Side-chain edits in a minibinder for a ribonuclease P protein

The target was the ribonuclease P protein component of an Anaerolineae bacterium.

Target sequence: MQRARRIASAADFAIVRQQGRAYRDAGLVLLVRANGGDCTRFGFVTSKRLGGAVVRNRLRRLMREAARNSAAEMEPGFDVVAIATKAAVGLGYQEIRESFRSLSRKAGLMVDAS

Starting binder: QDALDLAVDLMEAVEDGKDAGKLWRELSKFLSEDRAKELNKLVKTLEELKKSGDKEAFEEAAQELFNKLIYMAFDHEDFEIEFEQ

Predicted complex (target, then binder):
Amino acid sequence: MQRARRIASAADFAIVRQQGRAYRDAGLVLLVRANGGDCTRFGFVTSKRLGGAVVRNRLRRLMREAARNSAAEMEPGFDVVAIATKAAVGLGYQEIRESFRSLSRKAGLMVDAS
Amino acid sequence: QDALDLAVDLMEAVEDGKDAGKLWRELSKFLSEDRAKELNKLVKTLEELKKSGDKEAFEEAAQELFNKLIYMAFDHEDFEIEFEQ
């Protein structure tokens, strides 16, 4: 699934923001809410204050790649919004991936197959 | 400074038992006086729960404060959002 435009993003984001549970570390914040459906959906968020368009696009791409690489190990049926903080600007992919996965474990999103 | 970044730093300070006054003053610049009063009450609740040693109640109140701070950060900043299934 590449660039799915599945929903009215403002309405779904407002619900996740208002009702979701937040998990944080220095680089990322995850907002997580059960969506009542059979698929987990991801949103990737950057503030325009993080830097120029190249910086912001890179961070969303890294978060998207981390989510894509983790998706097979994640519970279905959730809306997950990953938000980069200013501390994320200097991080590489492995640091973003570790943060995303650690926060996903805190949120109970990772399926522990043993 | 971003309201999101200040919110993250504030929560770290409160959870570590450190003085959060400077961070709160900076964060309150993004809030109306009414919202600042509302959130200050939650910070004081966290201080009381920390003194009582009730870790579960502290975690629940901390989660509530952070969710409210995130909600308000998105009211005051321009964000770019991409969705993917």

Nothing here rests on measurement; every structure and every effect on binding is a prediction.

The first variant changed E to D at position 15, in the binder's first helix, where glutamate formed a salt bridge with target R24. The edit was predicted to be neutral, and the starting design remained the template for further edits. Aspartate kept the bridge, suggesting that either length of acid could reach the arginine.

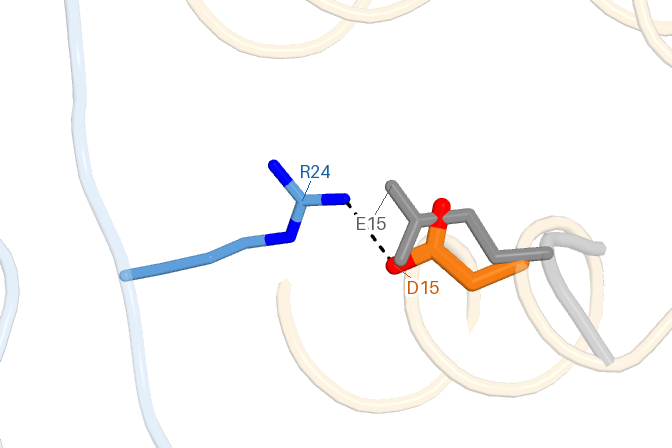
E to D at position 15 beside target R24, with the old side chain gray, the new one orange and the target blue. Here and below, any dashes link polar atoms that lie close in one sampled model; the text counts only contacts that most of the models share.

The second variant combined M to F at position 11 with F to Y at position 74, in the fourth helix. M11 had rested against target R24, and F74 against target F13, R17, V45 and I83. The pair came out behind in the prediction and was dropped. F11 still met R24, but Y74 retained only V45. A hydroxyl may have suited this largely nonpolar patch poorly, though neither edit was tested alone.

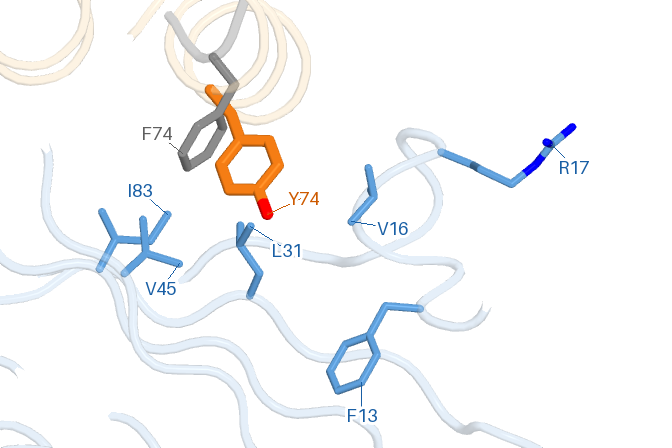
F to Y at position 74, with target F13, V16, R17, L31, V45 and I83.

The methionine against target R24 was next changed by itself, M to E at position 11. This variant was less likely to bind, by the model, and was discarded. It could not be placed reliably on the target. Possibly the nonpolar stem of the arginine needed a nonpolar neighbor, with binder E15 already answering its charge.

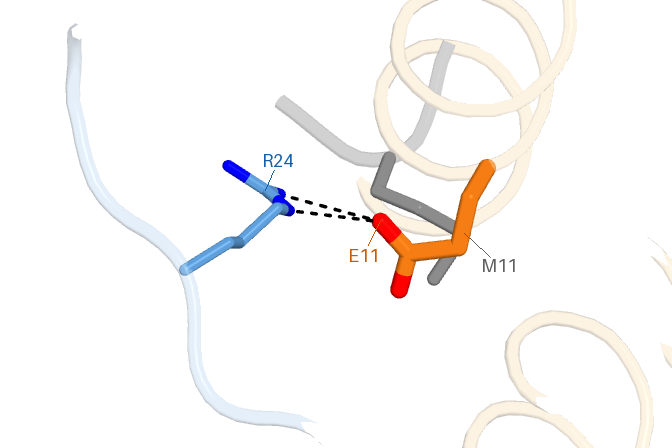
M to E at position 11, with target R24.

Two edits in the fourth helix followed, Q to E at position 63 and F to Y at position 66. Q63 had touched target R21 and hydrogen-bonded to the backbone of A22, while F66 lay over target A22, R24 and V29. The variant fell far behind the template in the prediction, and its placement was uncertain. Glutamate lacks glutamine's hydrogen-bond donor and tyrosine adds a polar tip, so either could have disturbed the fit against these strands.

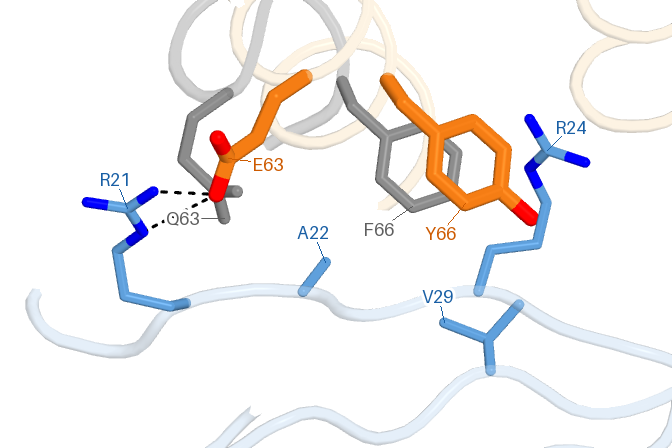
Q to E at position 63 and F to Y at position 66, with target R21, A22, R24 and V29.

In the binder's tail, E to D at position 80 was paired with E to Y at position 84. E80 had formed salt bridges with target R56 and R60, and E84 with R64 and R68; their backbones bonded to target T46 and F42, respectively. The pair was predicted to be neutral and was not kept. D80 preserved its contacts. Y84 lost the bridges but held the backbone bond and leaned on R64, suggesting that charge at 84 was dispensable.

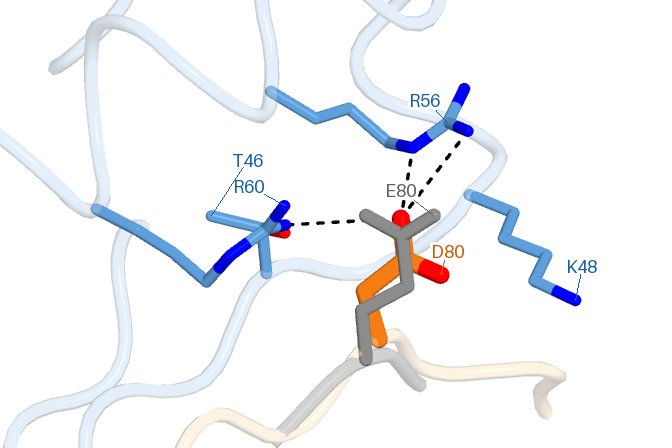
E to D at position 80, with target T46, K48, R56 and R60.

Near the binder's amino terminus, D to G at position 2 removed a side chain that made a salt bridge with target R49. The edit was predicted to be beneficial, and the variant became the template. Glycine only grazed R49, so the contacts did not explain the gain. An exposed ion pair at a flexible chain end may simply have been worth little.

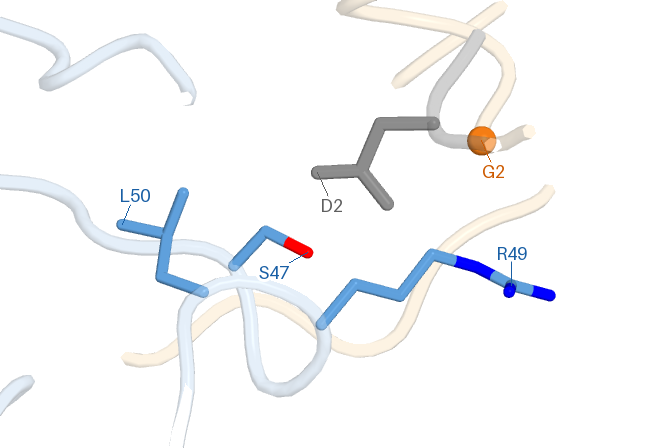
D to G at position 2, with target S47, R49 and L50.

The next variant carried N to T at position 67 and E to L at position 82. N67, in the fourth helix, had hydrogen-bonded to the backbone of target G20 and A22. E82 had bridged to target R60 and R64 and made a backbone bond with F44. The pair came out ahead in the prediction, and both edits entered the template. T67 kept the A22 bond, and L82 kept the F44 bond and lay along R60. Binder I70 also gained contact with target V29. Nonpolar packing may have outweighed the lost bridges, but the credit could not be divided.

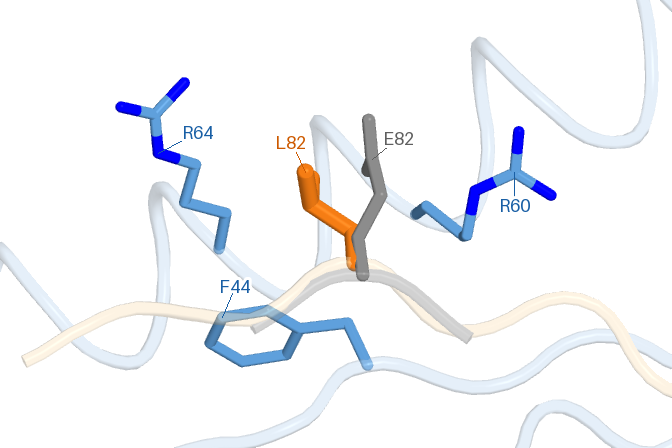
E to L at position 82, with target F44, R60 and R64.

In the first helix, L to M at position 4 replaced a leucine that just brushed target I83 and A84. The edit was computed to be unfavorable, so leucine stayed. Methionine made fuller contact with target I83, while binder F83 lost touch with target F13. The contacts gave no clear reason for the decline.

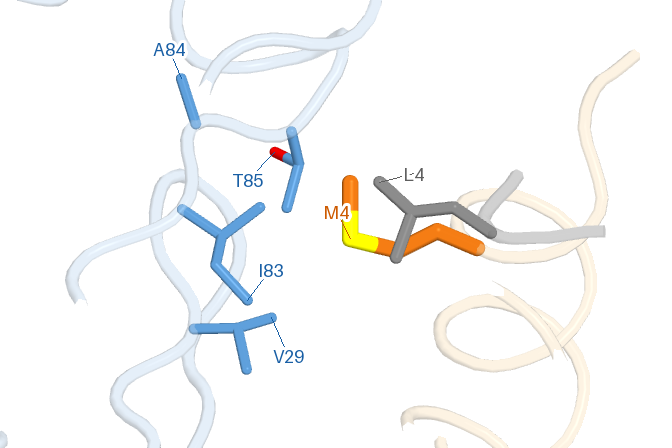
L to M at position 4, with target V29, I83, A84 and T85.

The edit E to P at position 84 removed a glutamate that bridged to target R64 and R68, touched F44 and made a backbone bond with F42. The prediction was essentially unchanged, and the template stood. Proline, which has no backbone NH, gave up these contacts and settled against target R6. As with tyrosine earlier, this suggested that the tip of the tail contributed little.

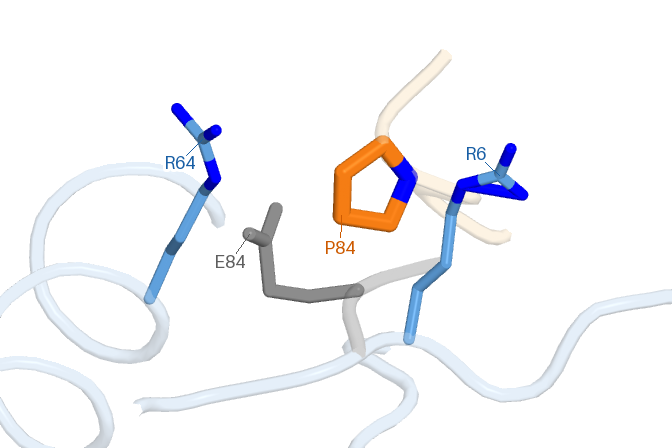
E to P at position 84, with target R6 and R64 and the old binder overlaid on the new pose.

Then came T to D at position 67, where threonine hydrogen-bonded to the backbone of target A22. The variant was predicted to bind more weakly and was set aside. Aspartate kept a bond to A22 and even added a salt bridge with target R21. Stripping water from a carboxylate may have cost more than the bridge repaid, a penalty that uncharged asparagine and threonine would largely escape.

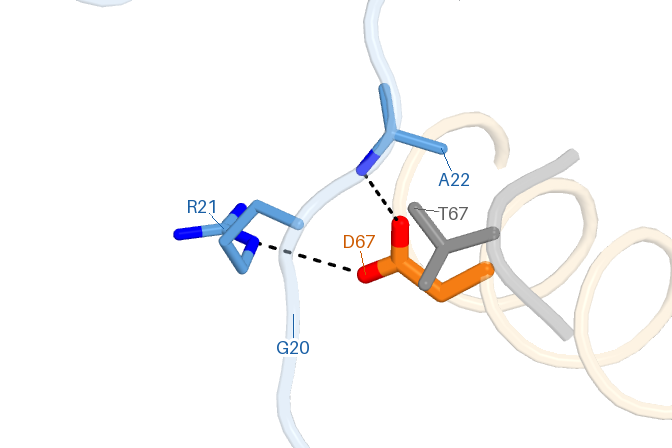
T to D at position 67, with target G20, R21 and A22.

Another variant joined D to E at position 5 with F to P at position 83. D5, in the first helix, had rested against target K86, and binder F83 against target S9 and F13. Together the edits were computed to be favorable, and both were carried forward. E5 reached the backbone of K86 with a hydrogen bond, whereas P83 only skimmed target R6. Binder I70 and F74 gained contact with target L31, and E84 lost its bonds to target F42 and R68. The longer acid or a resettled tail could have been responsible.

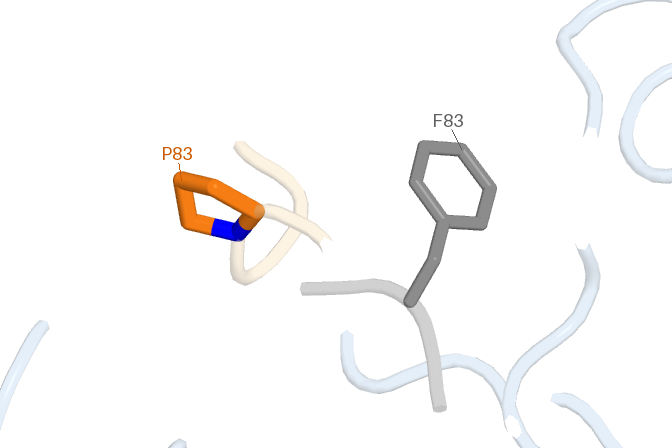
F to P at position 83, with the old binder overlaid on the new pose and no target residue near enough to draw.

On this template, E to D at position 80 was tried alone, at the glutamate that bridged to target R56 and R60 and made a backbone bond with T46. It was predicted to be neutral, and glutamate stayed. Aspartate kept those interactions and added a hydrogen bond to T46 and contact with target K48. Charge appeared to matter more here than length.

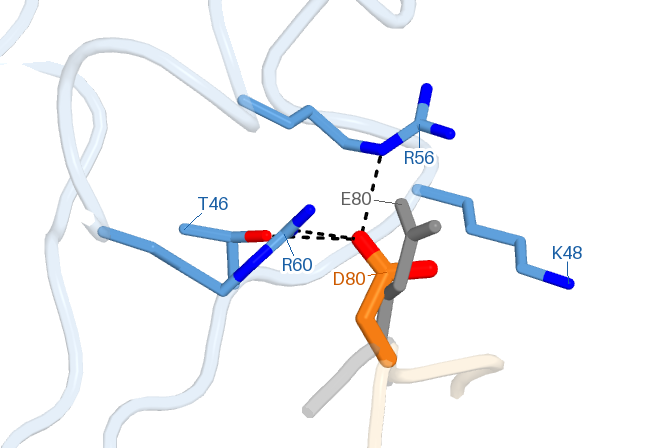
E to D at position 80, with target T46, K48, R56 and R60.

G to Q at position 2 was then combined with E to H at position 80. G2 had scarcely met target R49, while E80 held target T46, R56 and R60. The variant was much less likely to bind, by the model, and was rejected. The binder adopted a different pose, with Q2 making no lasting contact and H80 only grazing target F42 and G43. Loss of the acid facing the arginines was the likelier cause, although it was not isolated.

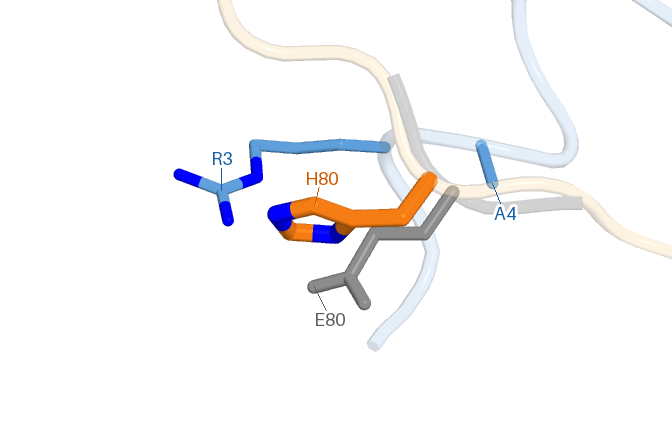
E to H at position 80, with target R3 and A4 and the old binder overlaid on the new pose.

The next edits were F to M at position 74 and L to D at position 82. F74 had covered target F13, R17, L31, V45 and I83, and L82 had lain against target R60 and R64, with a backbone bond to F44. The pair was predicted to be deleterious and was not retained. M74 reached only R17 and I83, while D82 formed salt bridges with target R6 and R64. The new ion pairs probably could not replace the lost nonpolar contact, though either edit might have done harm.

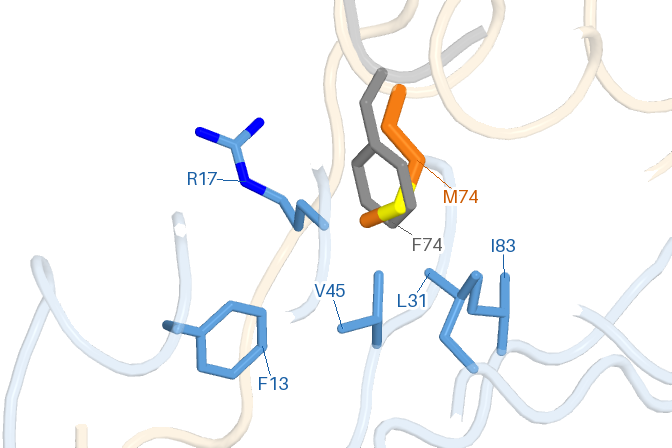
F to M at position 74, with target F13, R17, L31, V45 and I83.

E to K at position 5 came together with Q to M at position 63. E5 had hydrogen-bonded to the backbone of target K86, and Q63 had bonded to target R21 and the A22 backbone while touching Y23. The variant was predicted to bind far more weakly, leaving the template in place. In a changed pose, K5 sat near the like charge of target K48, and M63 made only glancing contacts. Repulsion and lost hydrogen bonds were both plausible causes.

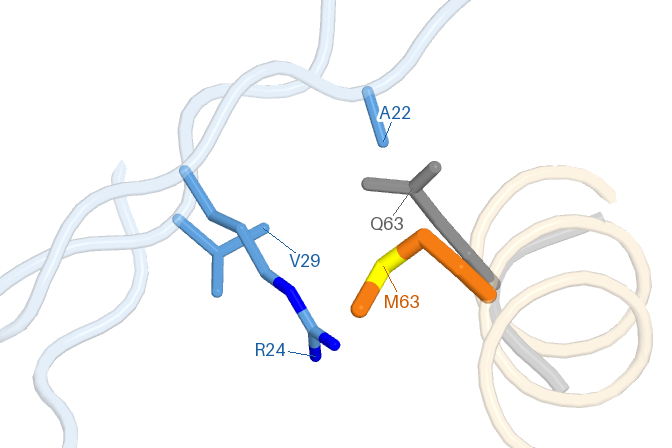
Q to M at position 63, with target A22, R24 and V29 and the old binder overlaid on the new pose.

In the tail, I to G at position 81 removed a side chain that lay against target F13. This variant was more likely to bind, by the model, and became the template. Glycine itself hardly met the target, but binder L82 moved onto F13, P83 reached target S9, and D75 formed a salt bridge with target R17. Binder F74 lost contact with target L31. Glycine's backbone freedom may have let its neighbors seat better.

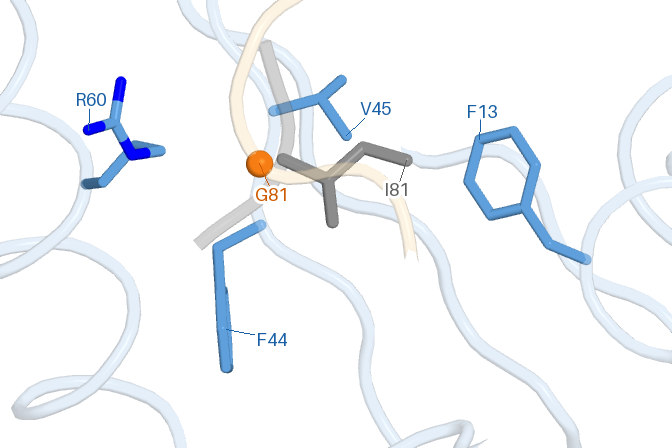
I to G at position 81, with target F13, F44, V45 and R60.

E to D at position 64 was paired with E to D at position 80. E64, in the fourth helix, had no persistent target contact, while E80 still held target T46, K48, R56 and R60. The variant came out level in the prediction and was not adopted. D64 likewise made no steady contact, and D80 kept the arginine bridges and added one to K48, again suggesting that either acid served.

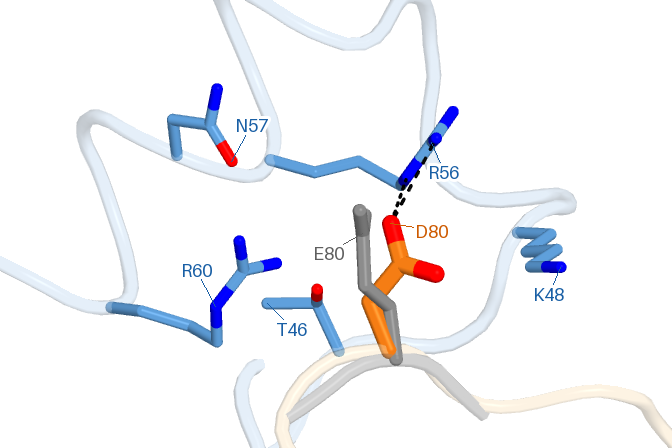
E to D at position 80, with target T46, K48, R56, N57 and R60.

The best design was the template made by I to G at position 81. It also carried G2, E5, T67, L82 and P83, and it came out far ahead of the starting binder in the prediction, with a confidently modelled interface.

Final binder: QGALELAVDLMEAVEDGKDAGKLWRELSKFLSEDRAKELNKLVKTLEELKKSGDKEAFEEAAQELFTKLIYMAFDHEDFEGLPEQ

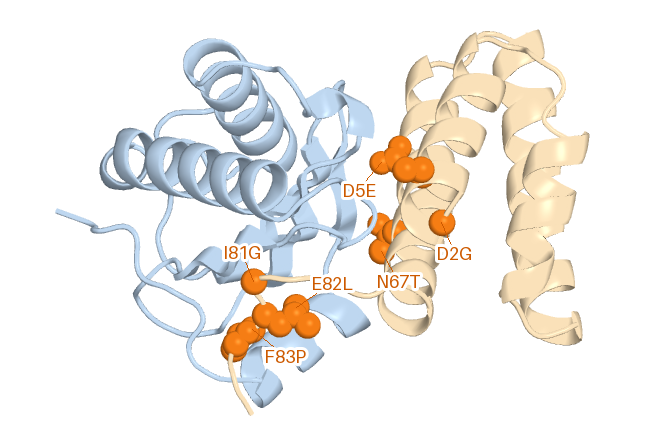
The final complex, with the target pale blue, the binder pale orange and the side chains changed from the start as orange spheres.

For this target, the predictions favored a nonpolar center on the binder's fourth helix: F66 over target A22, R24 and V29, I70 against V29 and L31, and F74 against F13, R17, V45 and I83. Beside it, they favored uncharged hydrogen-bonding residues, Q63 and T67, at the backbone of target A22. In the first helix, they favored methionine at 11, an acid at 15 for target R24 and, less certainly, glutamate at 5 for target K86. The modelled tail was held by backbone bonds from binder 78 and 80 to target K48 and T46, with an acid of either length at 80 facing R56 and R60. Glycine at 81 was preferred, with L82 and P83 covering target F13, while position 84 was tolerant.

The predictions argued against acids at binder positions 11 and 67 and methionine at 4. On the evidence of paired edits only, they also discouraged replacing Q63, F66 or F74, placing lysine at 5, or removing the charge at 80. Although the target surface was rich in arginine and lysine, extra salt bridges did not reliably improve predicted binding, and glycine was favored over a bridging aspartate at position 2.